How can a small protein cover an oily surface that is interrupted by charged side chains? It has to bury the hydrocarbon while leaving the charges with either partners or water. That is the problem at this site on oligoribonuclease from Gammaproteobacteria, and the binder is a helical miniprotein of 66 residues. All structures and binding changes here come from computer prediction, and none is measured.

Target sequence: MNETNFIWCDLEMTGLDPDIHYPVEIATLITNSRFEIIAEGPDLIIHQPSNVLKKSSPVAKTMHETSGLWDKITSSSISIEEAEIKTLEFLRKHASPGISPMCGNTISQDRRFLIKYMPKLAEFFHYRHLDVTSLKIVYETLEKDKNITFSKKNTHRAMDDIKESVAELNFYLKHMIKQDEIL

Starting binder: MSQYEEYKEELEALADIIPDEYYEAMSELLDELIEAYEDGDLDYEDFMEYVGEFIEIARAIRAYRQ

Structure prediction before any mutation:
């Protein structure tokens, strides 16, 4: 594995405020520098007790009920600490600490949760982000009248959502780069 | 070196890779971020975060071309 690998991450949470809400699923995967998936990490459902789930935002509760995640959270045997350890074990096989930006959609929000709940994992990334949502904004501003858009299922399951983020980046890059030849 | 100067360099490297309208949009974005920061609509931490994100986007575009 070389130093040009990119780490993709997605976190499902009980809401948007890390002071109130908790992580409930984490997944990671690795792409090469051409953004081809070369390894899939564990997709870990993180145990939270019923009193934590009661404080979920209404939007998050609806999402997790719809995705089928809600019922699995309380039955999971995986703690936040175990999820961090298992995720780091995977990442160390494929990347050096501090080198890859954290990659995903609106990924700075995920990072705020990781800083609070999984600080060793947060420190494994470079401080910068490769945020596909920021590229989406530029792309859609220029392409909205052409009806060439990327459509997501948005299943709100961590591994599925990461794979869609990778596909989304590839979609934008394909359409932004002058197409004499892509090698 | 500042992240602003770094983004300008990364963006200049894209001139022959992306269509002119994308290059212009990304250049105007930098000008808008600077203006928002100078006007007090965007704090320094958020400004640096956004500039850093666009540096990584520019690097991704260049890597993908290869």
């Amino acid at each position: 594995m070389n130093e040009t690998n990119f780490i993709w991450c997605d976190l499902e949470m009980t809401g948007l405020d890390p002071d109130i809400h908790y992580p409930v699923e984490i997944a990671t995967l690795i792409t090469n520098s051409r953004f081809e998936i070369i390894a899939e990490g564990p997709d870990l459902i993180i145990h939270q007790p019923s009193n934590v789930l009661k404080k979920s935002s209404p939007v998050a509760k609806t999402m997790h009920e719809t995705s089928g995640l809600w019922d699995k959270i309380t039955s999971s045997s995986i703690s936040i600490e175990e999820a961090e350890i298992k995720t780091l074990e995977f990442l160390r096989k494929h990347a050096s600490p501090g080198i890859s930006p954290m990659c995903g959609n609106t990924i700075s929000q995920d990072r705020r949760f990781l800083i609070k709940y999984m600080p060793k994992l947060a420190e494994f990334f470079h401080y910068r982000h490769l945020d596909v949502t920021s590229l989406k904004i530029v792309y859609e501003t220029l392409e909205k009248d052409k009806n060439i858009t990327f459509s997501k299922k948005n299943t709100h399951r961590a591994m599925d959502d990461i794979k869609e983020s990778v596909a989304e980046l590839n979609f934008y890059l394909k359409h932004m780069i002058k197409q004499d030849e892509i090698l | 070196m500042s992240q602003y100067e770094e983004y300008k360099e990364e963006l200049e490297a894209l001139a022959d890779i992306i269509p002119d309208e994308y290059y212009e949009a990304m250049s105007e974005l930098l000008d808008e971020l600077i203006e928002a920061y100078e006007d007090g609509d965007l704090d320094y931490e958020d400004f640096m975060e956004y500039v850093g994100e666009f540096i990584e986007i520019a690097r991704a575009i260049r890597a993908y071309r290869q």

Every swap is made in the binder, on the best design so far, and each variant is compared with that design.

## Positions 22 and 59

Does the binder attach better after the swaps Y to F at position 22 and R to I at position 59? No, it is predicted to attach far less well, and both swaps are dropped.

In helix 2, Y22 rests against the target's Y139, L142, E143 and M176 and hydrogen-bonds to E143. Phenylalanine lacks the hydroxyl for that bond. In helix 3, isoleucine removes a positive charge near the target's R128. The variant has no reliable placement, so the lost hydroxyl is only a suspect.

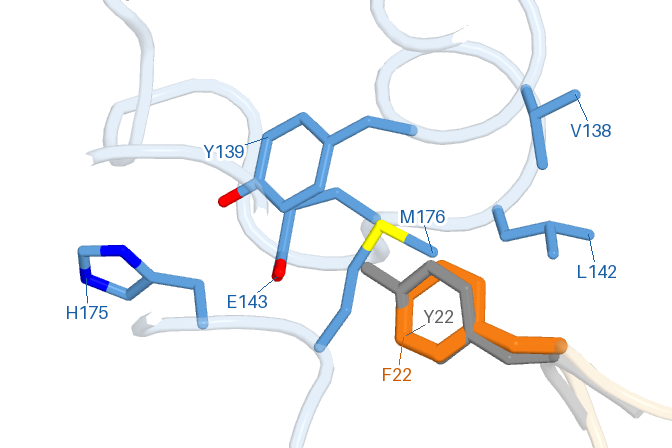
Y to F at position 22, with the old side chain gray, the new one orange, and target residues including Y139, L142, E143 and M176 blue. Each close-up shows one of several predicted models, with close polar atoms joined by dashes; only those that persist from model to model count as bonds in the text.

## Position 49

Does the variant with E to M at position 49 lose affinity? No, it gains predicted affinity and becomes the best design so far.

In helix 3, E49 hydrogen-bonds to the target's S108 and lies against H129. Methionine gives up the bond but nestles against both residues, and the binder's L29 also meets the target's V138. A flexible, uncharged chain probably costs less to shield from water here than a carboxylate does.

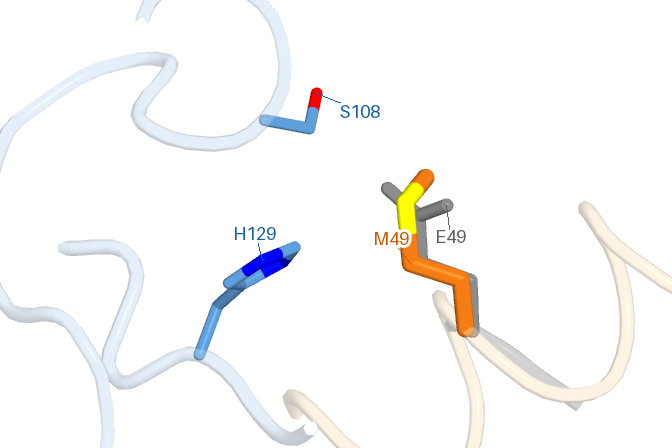
E to M at position 49, with the target's S108 and H129.

## Positions 26 and 65

True or false: M to Q at position 26 with R to A at position 65 makes a weaker binder. True, predicted binding becomes much weaker, and the pair is discarded.

In helix 2, M26 only grazes the target's V138, while Q26 presses a polar side chain against it. Near the end of helix 3, R65 forms a salt bridge with the target's E181, whereas A65 merely brushes I177. Either change could be costly, and this variant cannot separate them.

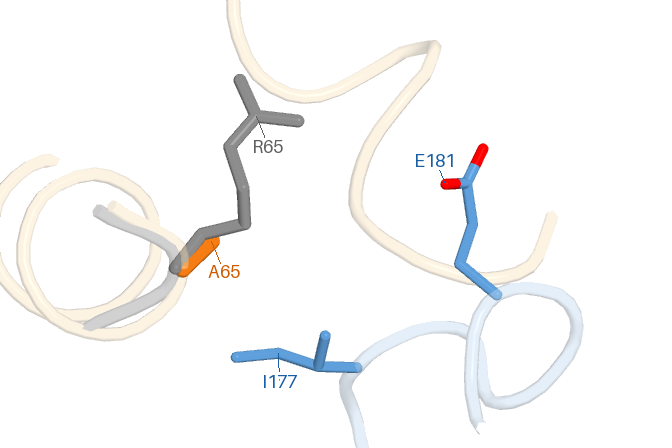
R to A at position 65, with the target's I177 and E181.

## Positions 18 and 57

How do I to R at position 18 and I to G at position 57 affect the bound state? The modelled complex is greatly destabilised, so neither swap is kept.

I18 sits in a loop, in light contact with the target's M176 and K178, and arginine may bring its charge near that lysine. I57, in helix 3, covers the target's S134 and L135. Glycine removes that cover and tends to loosen helices. These remain possibilities, since the variant cannot be positioned with confidence.

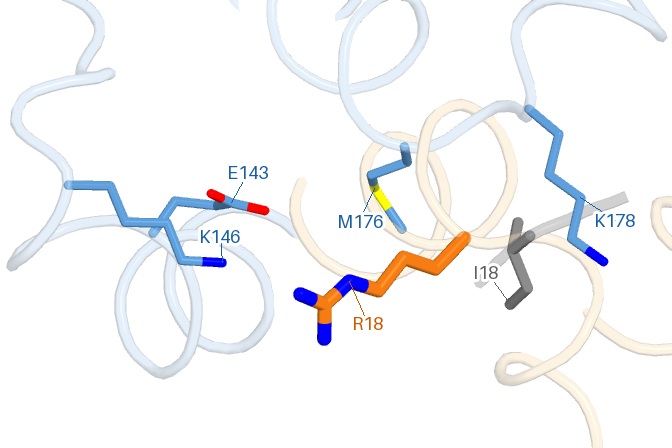
I to R at position 18, laid onto the earlier design's pose, with the target's E143, K146, M176 and K178.

## Positions 3 and 66

Does binding get worse or better with Q to R at position 3 and Q to M at position 66? Worse, the prediction suggests, and the variant is set aside.

Q3, in helix 1, hydrogen-bonds to the target's R128. R3 instead lies against Y127 and bonds to it, perhaps avoiding a like charge. At the binder's tail, a faint contact with the target's R34 becomes a hydrogen bond from the backbone of M66. The new bonds may not repay the loss at R128.

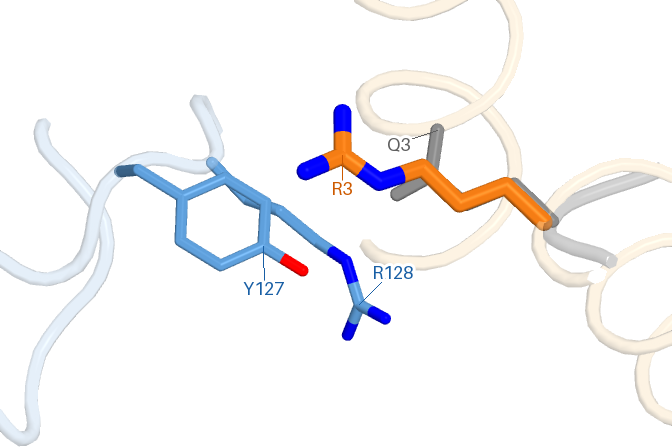
Q to R at position 3, with the target's Y127 and R128.

## Positions 49 and 52

Is the variant with M to Y at position 49 and G to Q at position 52 a weaker or stronger partner? Far weaker, as modelled, so M49 and G52 stay.

M49 fits against the target's S108 and H129, and G52, on the same helix, skims R128 and H129. A rigid ring and an added side chain could crowd this close approach, though no dependable pose emerges to show it.

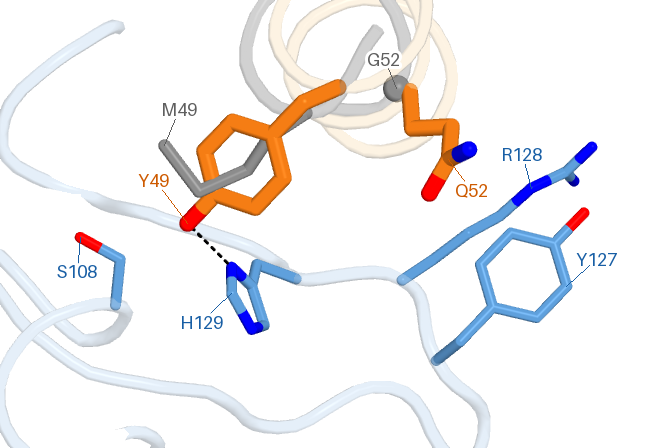
M to Y at position 49 and G to Q at position 52, with the target's S108, Y127, R128 and H129.

## Positions 25 and 65

Does the binder attach better after A to L at position 25 and R to A at position 65? Yes, it is predicted to attach better, and both swaps enter the best design so far.

In helix 2, A25 reaches only the target's L142, while leucine spans V138, T141 and L142, plausibly burying more oily surface. The binder's Y22 gains contact with V138 as its L29 loses it. A65 trades the salt bridge with the target's E181 for contact with I177. That bridge is therefore dispensable here, which shifts suspicion for the earlier setback toward Q26.

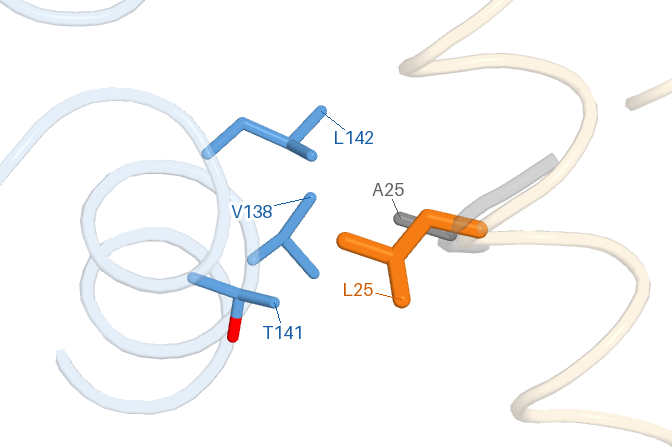
A to L at position 25, with the target's V138, T141 and L142.

## Positions 29 and 57

Does the variant with L to I at position 29 and I to V at position 57 lose affinity? No, predicted affinity is roughly preserved, but without a gain the swaps are not adopted.

Either residue at 29, in helix 2, just grazes the target's V138. The shorter V57 lets go of the target's S134 but holds L135, which may be enough. Nearby, the binder's M26 takes up contact with V138 while its F54 gives it up.

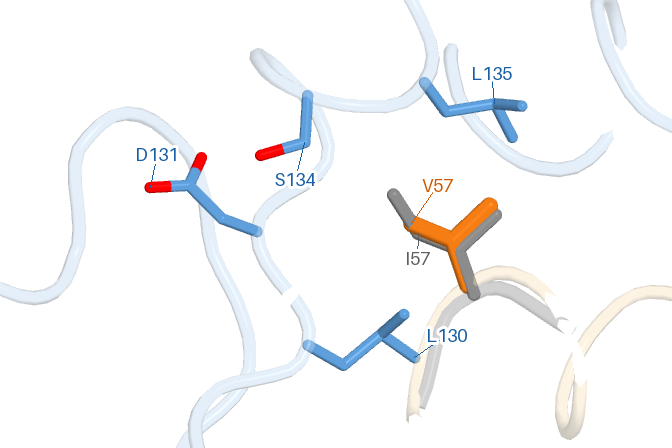
I to V at position 57, with the target's L130, D131, S134 and L135.

## Position 59

True or false: R to K at position 59 makes a weaker binder. False; computed binding barely shifts, and R59 stays.

Both side chains hold a positive charge near the target's R128, so any repulsion presumably remains.

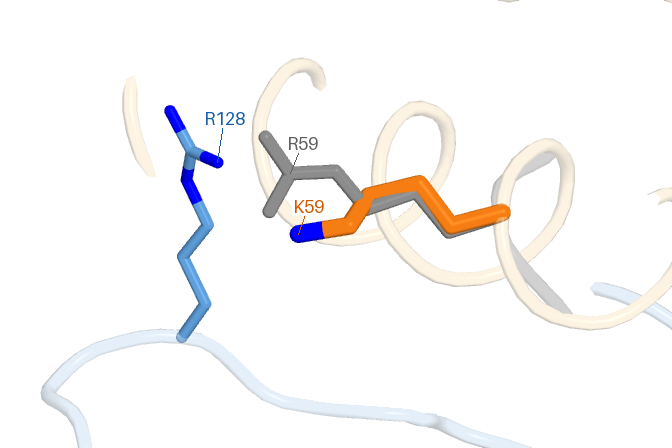
R to K at position 59, with the target's R128.

## Positions 49 and 61

What do M to E at position 49 and I to V at position 61 do to the bound state? It is predicted to be strongly destabilised, and both swaps are rejected.

E49 regains its hydrogen bond to the target's S108 but loses the contact with H129, reversing an earlier improvement. In helix 3, I61 touches the target's L173 and I177, whereas valine reaches only L173. The reversal probably hurts, and the reduced coverage may add to the cost.

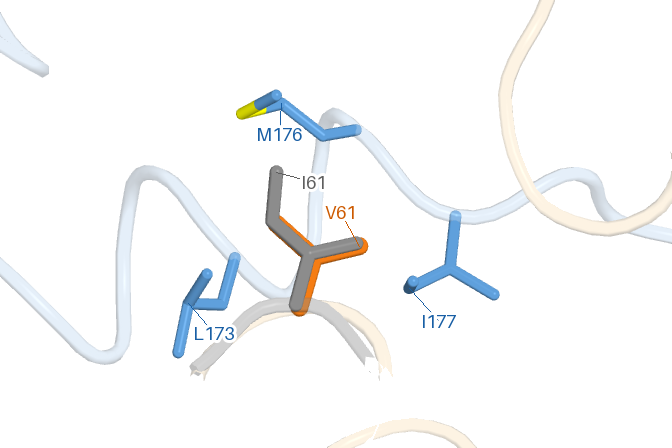
I to V at position 61, with the target's L173, M176 and I177.

## Positions 18 and 52

Does binding get worse or better with I to W at position 18 and G to D at position 52? Much worse, by the prediction, and neither swap goes forward.

Tryptophan puts a bulky ring in the loop beside the target's M176 and K178. Aspartate might seem to suit the target's nearby R128, but glycine may be there in a space too tight for a side chain. No trustworthy pose results, so either swap could be responsible.

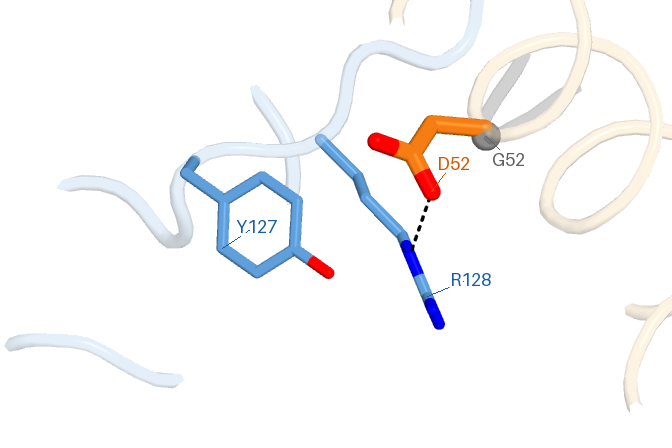
G to D at position 52, with the target's Y127 and R128.

## Positions 17 and 64

Is the variant with I to D at position 17 and Y to Q at position 64 a weaker or stronger partner? Much weaker, it appears from the modelling, so it is abandoned.

I17, in helix 1, leans on the target's I177 and makes a backbone-to-backbone hydrogen bond with K178. Y64, in helix 3, lies across the target's F35, L173, K174 and I177. Both swaps put polar groups by a largely oily patch, a plausible penalty, although the variant's placement is too uncertain to confirm it.

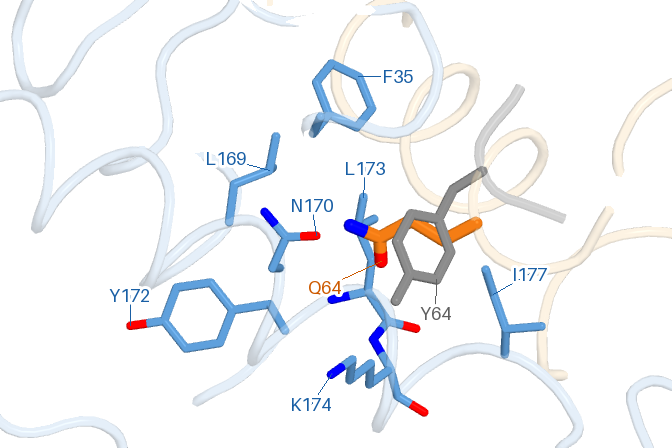
Y to Q at position 64, laid onto the earlier design's pose, with target residues including F35, L173, K174 and I177.

## Positions 21 and 22

Does the binder attach better after E to H at position 21 and Y to K at position 22? No, its predicted attachment is far poorer, and the original residues remain.

In helix 2, H21 loosens the contact E21 has with the target's L142. K22 keeps L142, forms a salt bridge with E143 and hydrogen-bonds to the backbone of H175, but surrenders the tyrosine's contacts with V138, Y139 and M176. The binder's L25 also slips off the target's V138 and T141. The new polar links seem a poor exchange for broad packing.

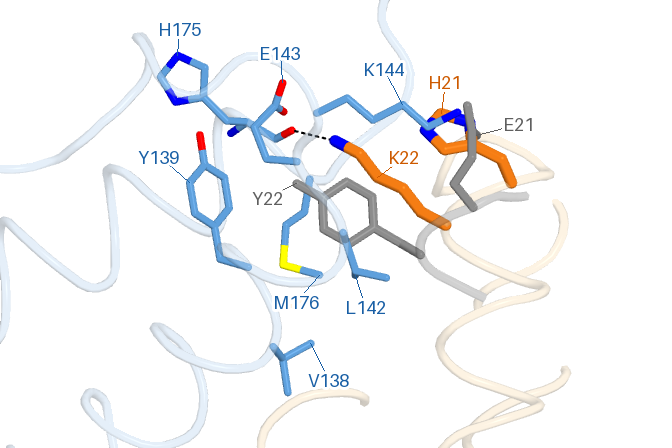
Y to K at position 22 and E to H at position 21, with target residues including V138, Y139, L142, E143, H175 and M176.

## Positions 25 and 64

Does the variant with L to H at position 25 and Y to I at position 64 lose affinity? Yes, predicted affinity falls, and the pair is left behind.

H25 meets the same target residues as leucine, V138, T141 and L142, but with a more polar ring. I64 retains the target's F35, L173 and I177 and exchanges K174 for R34. Elsewhere, the binder's Q3, F54 and A60 lose their holds on R128, V138 and L130 respectively, suggesting a less snug fit overall.

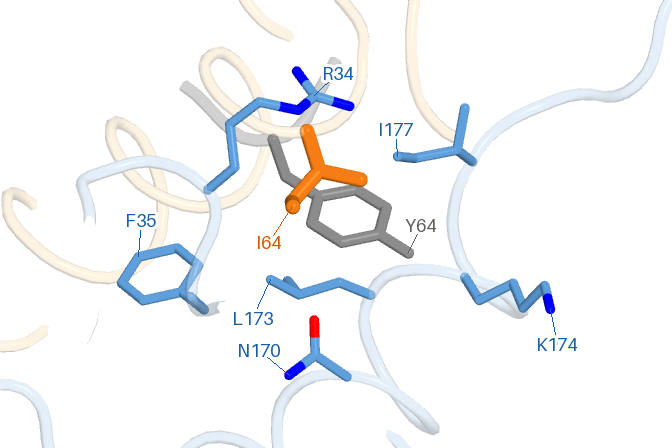
Y to I at position 64, with target residues including R34, F35, L173, K174 and I177.

## Positions 59 and 64

True or false: R to K at position 59 with Y to K at position 64 makes a weaker binder. False; predicted binding hardly moves, and the best design so far is unchanged.

K59 stays near the target's R128, as when tried alone. K64 loses the target's F35 and K174 but still lies along L173 and I177, and it hydrogen-bonds to N170 and R34 despite the latter's like charge. Lysine's hydrocarbon stem and polar tip apparently stand in for the ring.

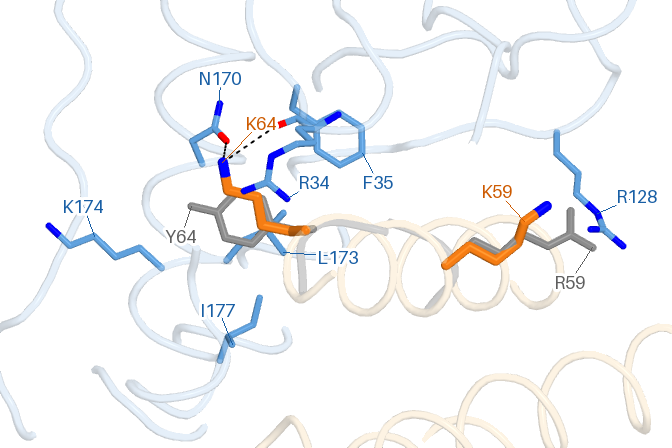
R to K at position 59 and Y to K at position 64, with target residues including R34, R128, N170, L173 and I177.

## Positions 48 and 63

How do M to E at position 48 and A to L at position 63 affect the bound state? The modelled complex is stabilised, and both swaps are kept.

Both positions are in helix 3. Neither residue at 48 makes steady contact with the target. A63 only brushes the target's S33, while leucine reaches F6. The binder's R59 also settles against F6, leaving the like charge of R128, and its P19 meets K178. The packing around F6 is the likeliest explanation, though an indirect effect of E48 cannot be excluded.

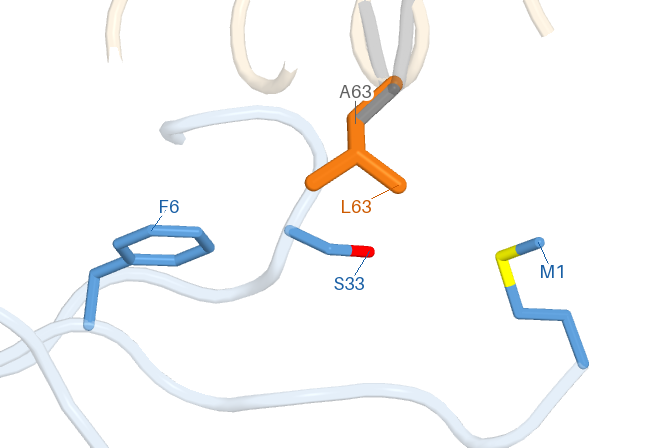
A to L at position 63, with the target's M1, F6 and S33.

## What the target wants

The best design overall carries L25, E48, M49, L63 and A65, and is predicted to bind far better than the start, with a confidently modelled interface.

Final binder: MSQYEEYKEELEALADIIPDEYYELMSELLDELIEAYEDGDLDYEDFEMYVGEFIEIARAIRLYAQ

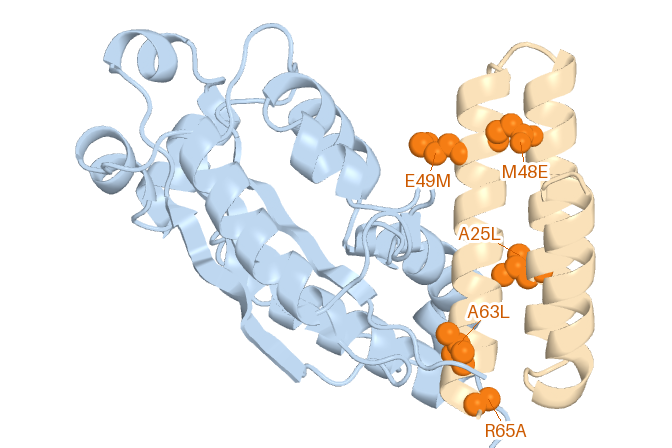
The whole final complex, with the target pale blue, the binder pale orange and the side chains that differ from the start as orange spheres.

The predictions favor broad nonpolar coverage with a few well-placed polar partners. On binder helix 2, they favor tyrosine at 22, joining packing to a hydrogen bond with the target's E143, and leucine at 25 over the target's V138, T141 and L142. On helix 3, they favor methionine at 49 by the target's H129, a branched oily residue at 57 on L135, and leucine at 63 on F6. The binder's I17, I61 and Y64 cover the region around the target's I177, with lysine tolerated at 64. The binder's Q3, E6 and E56 supply polar partners for the target's R128.

The predictions count against glutamate at binder position 49. Less certainly, because these swaps come only in pairs, they discourage bulk at 18, any side chain at 52, glycine at 57, losing the tyrosine at 22, and polar replacements at 17, 25 or 26. A new hydrogen bond or salt bridge is best not bought at the cost of existing packing.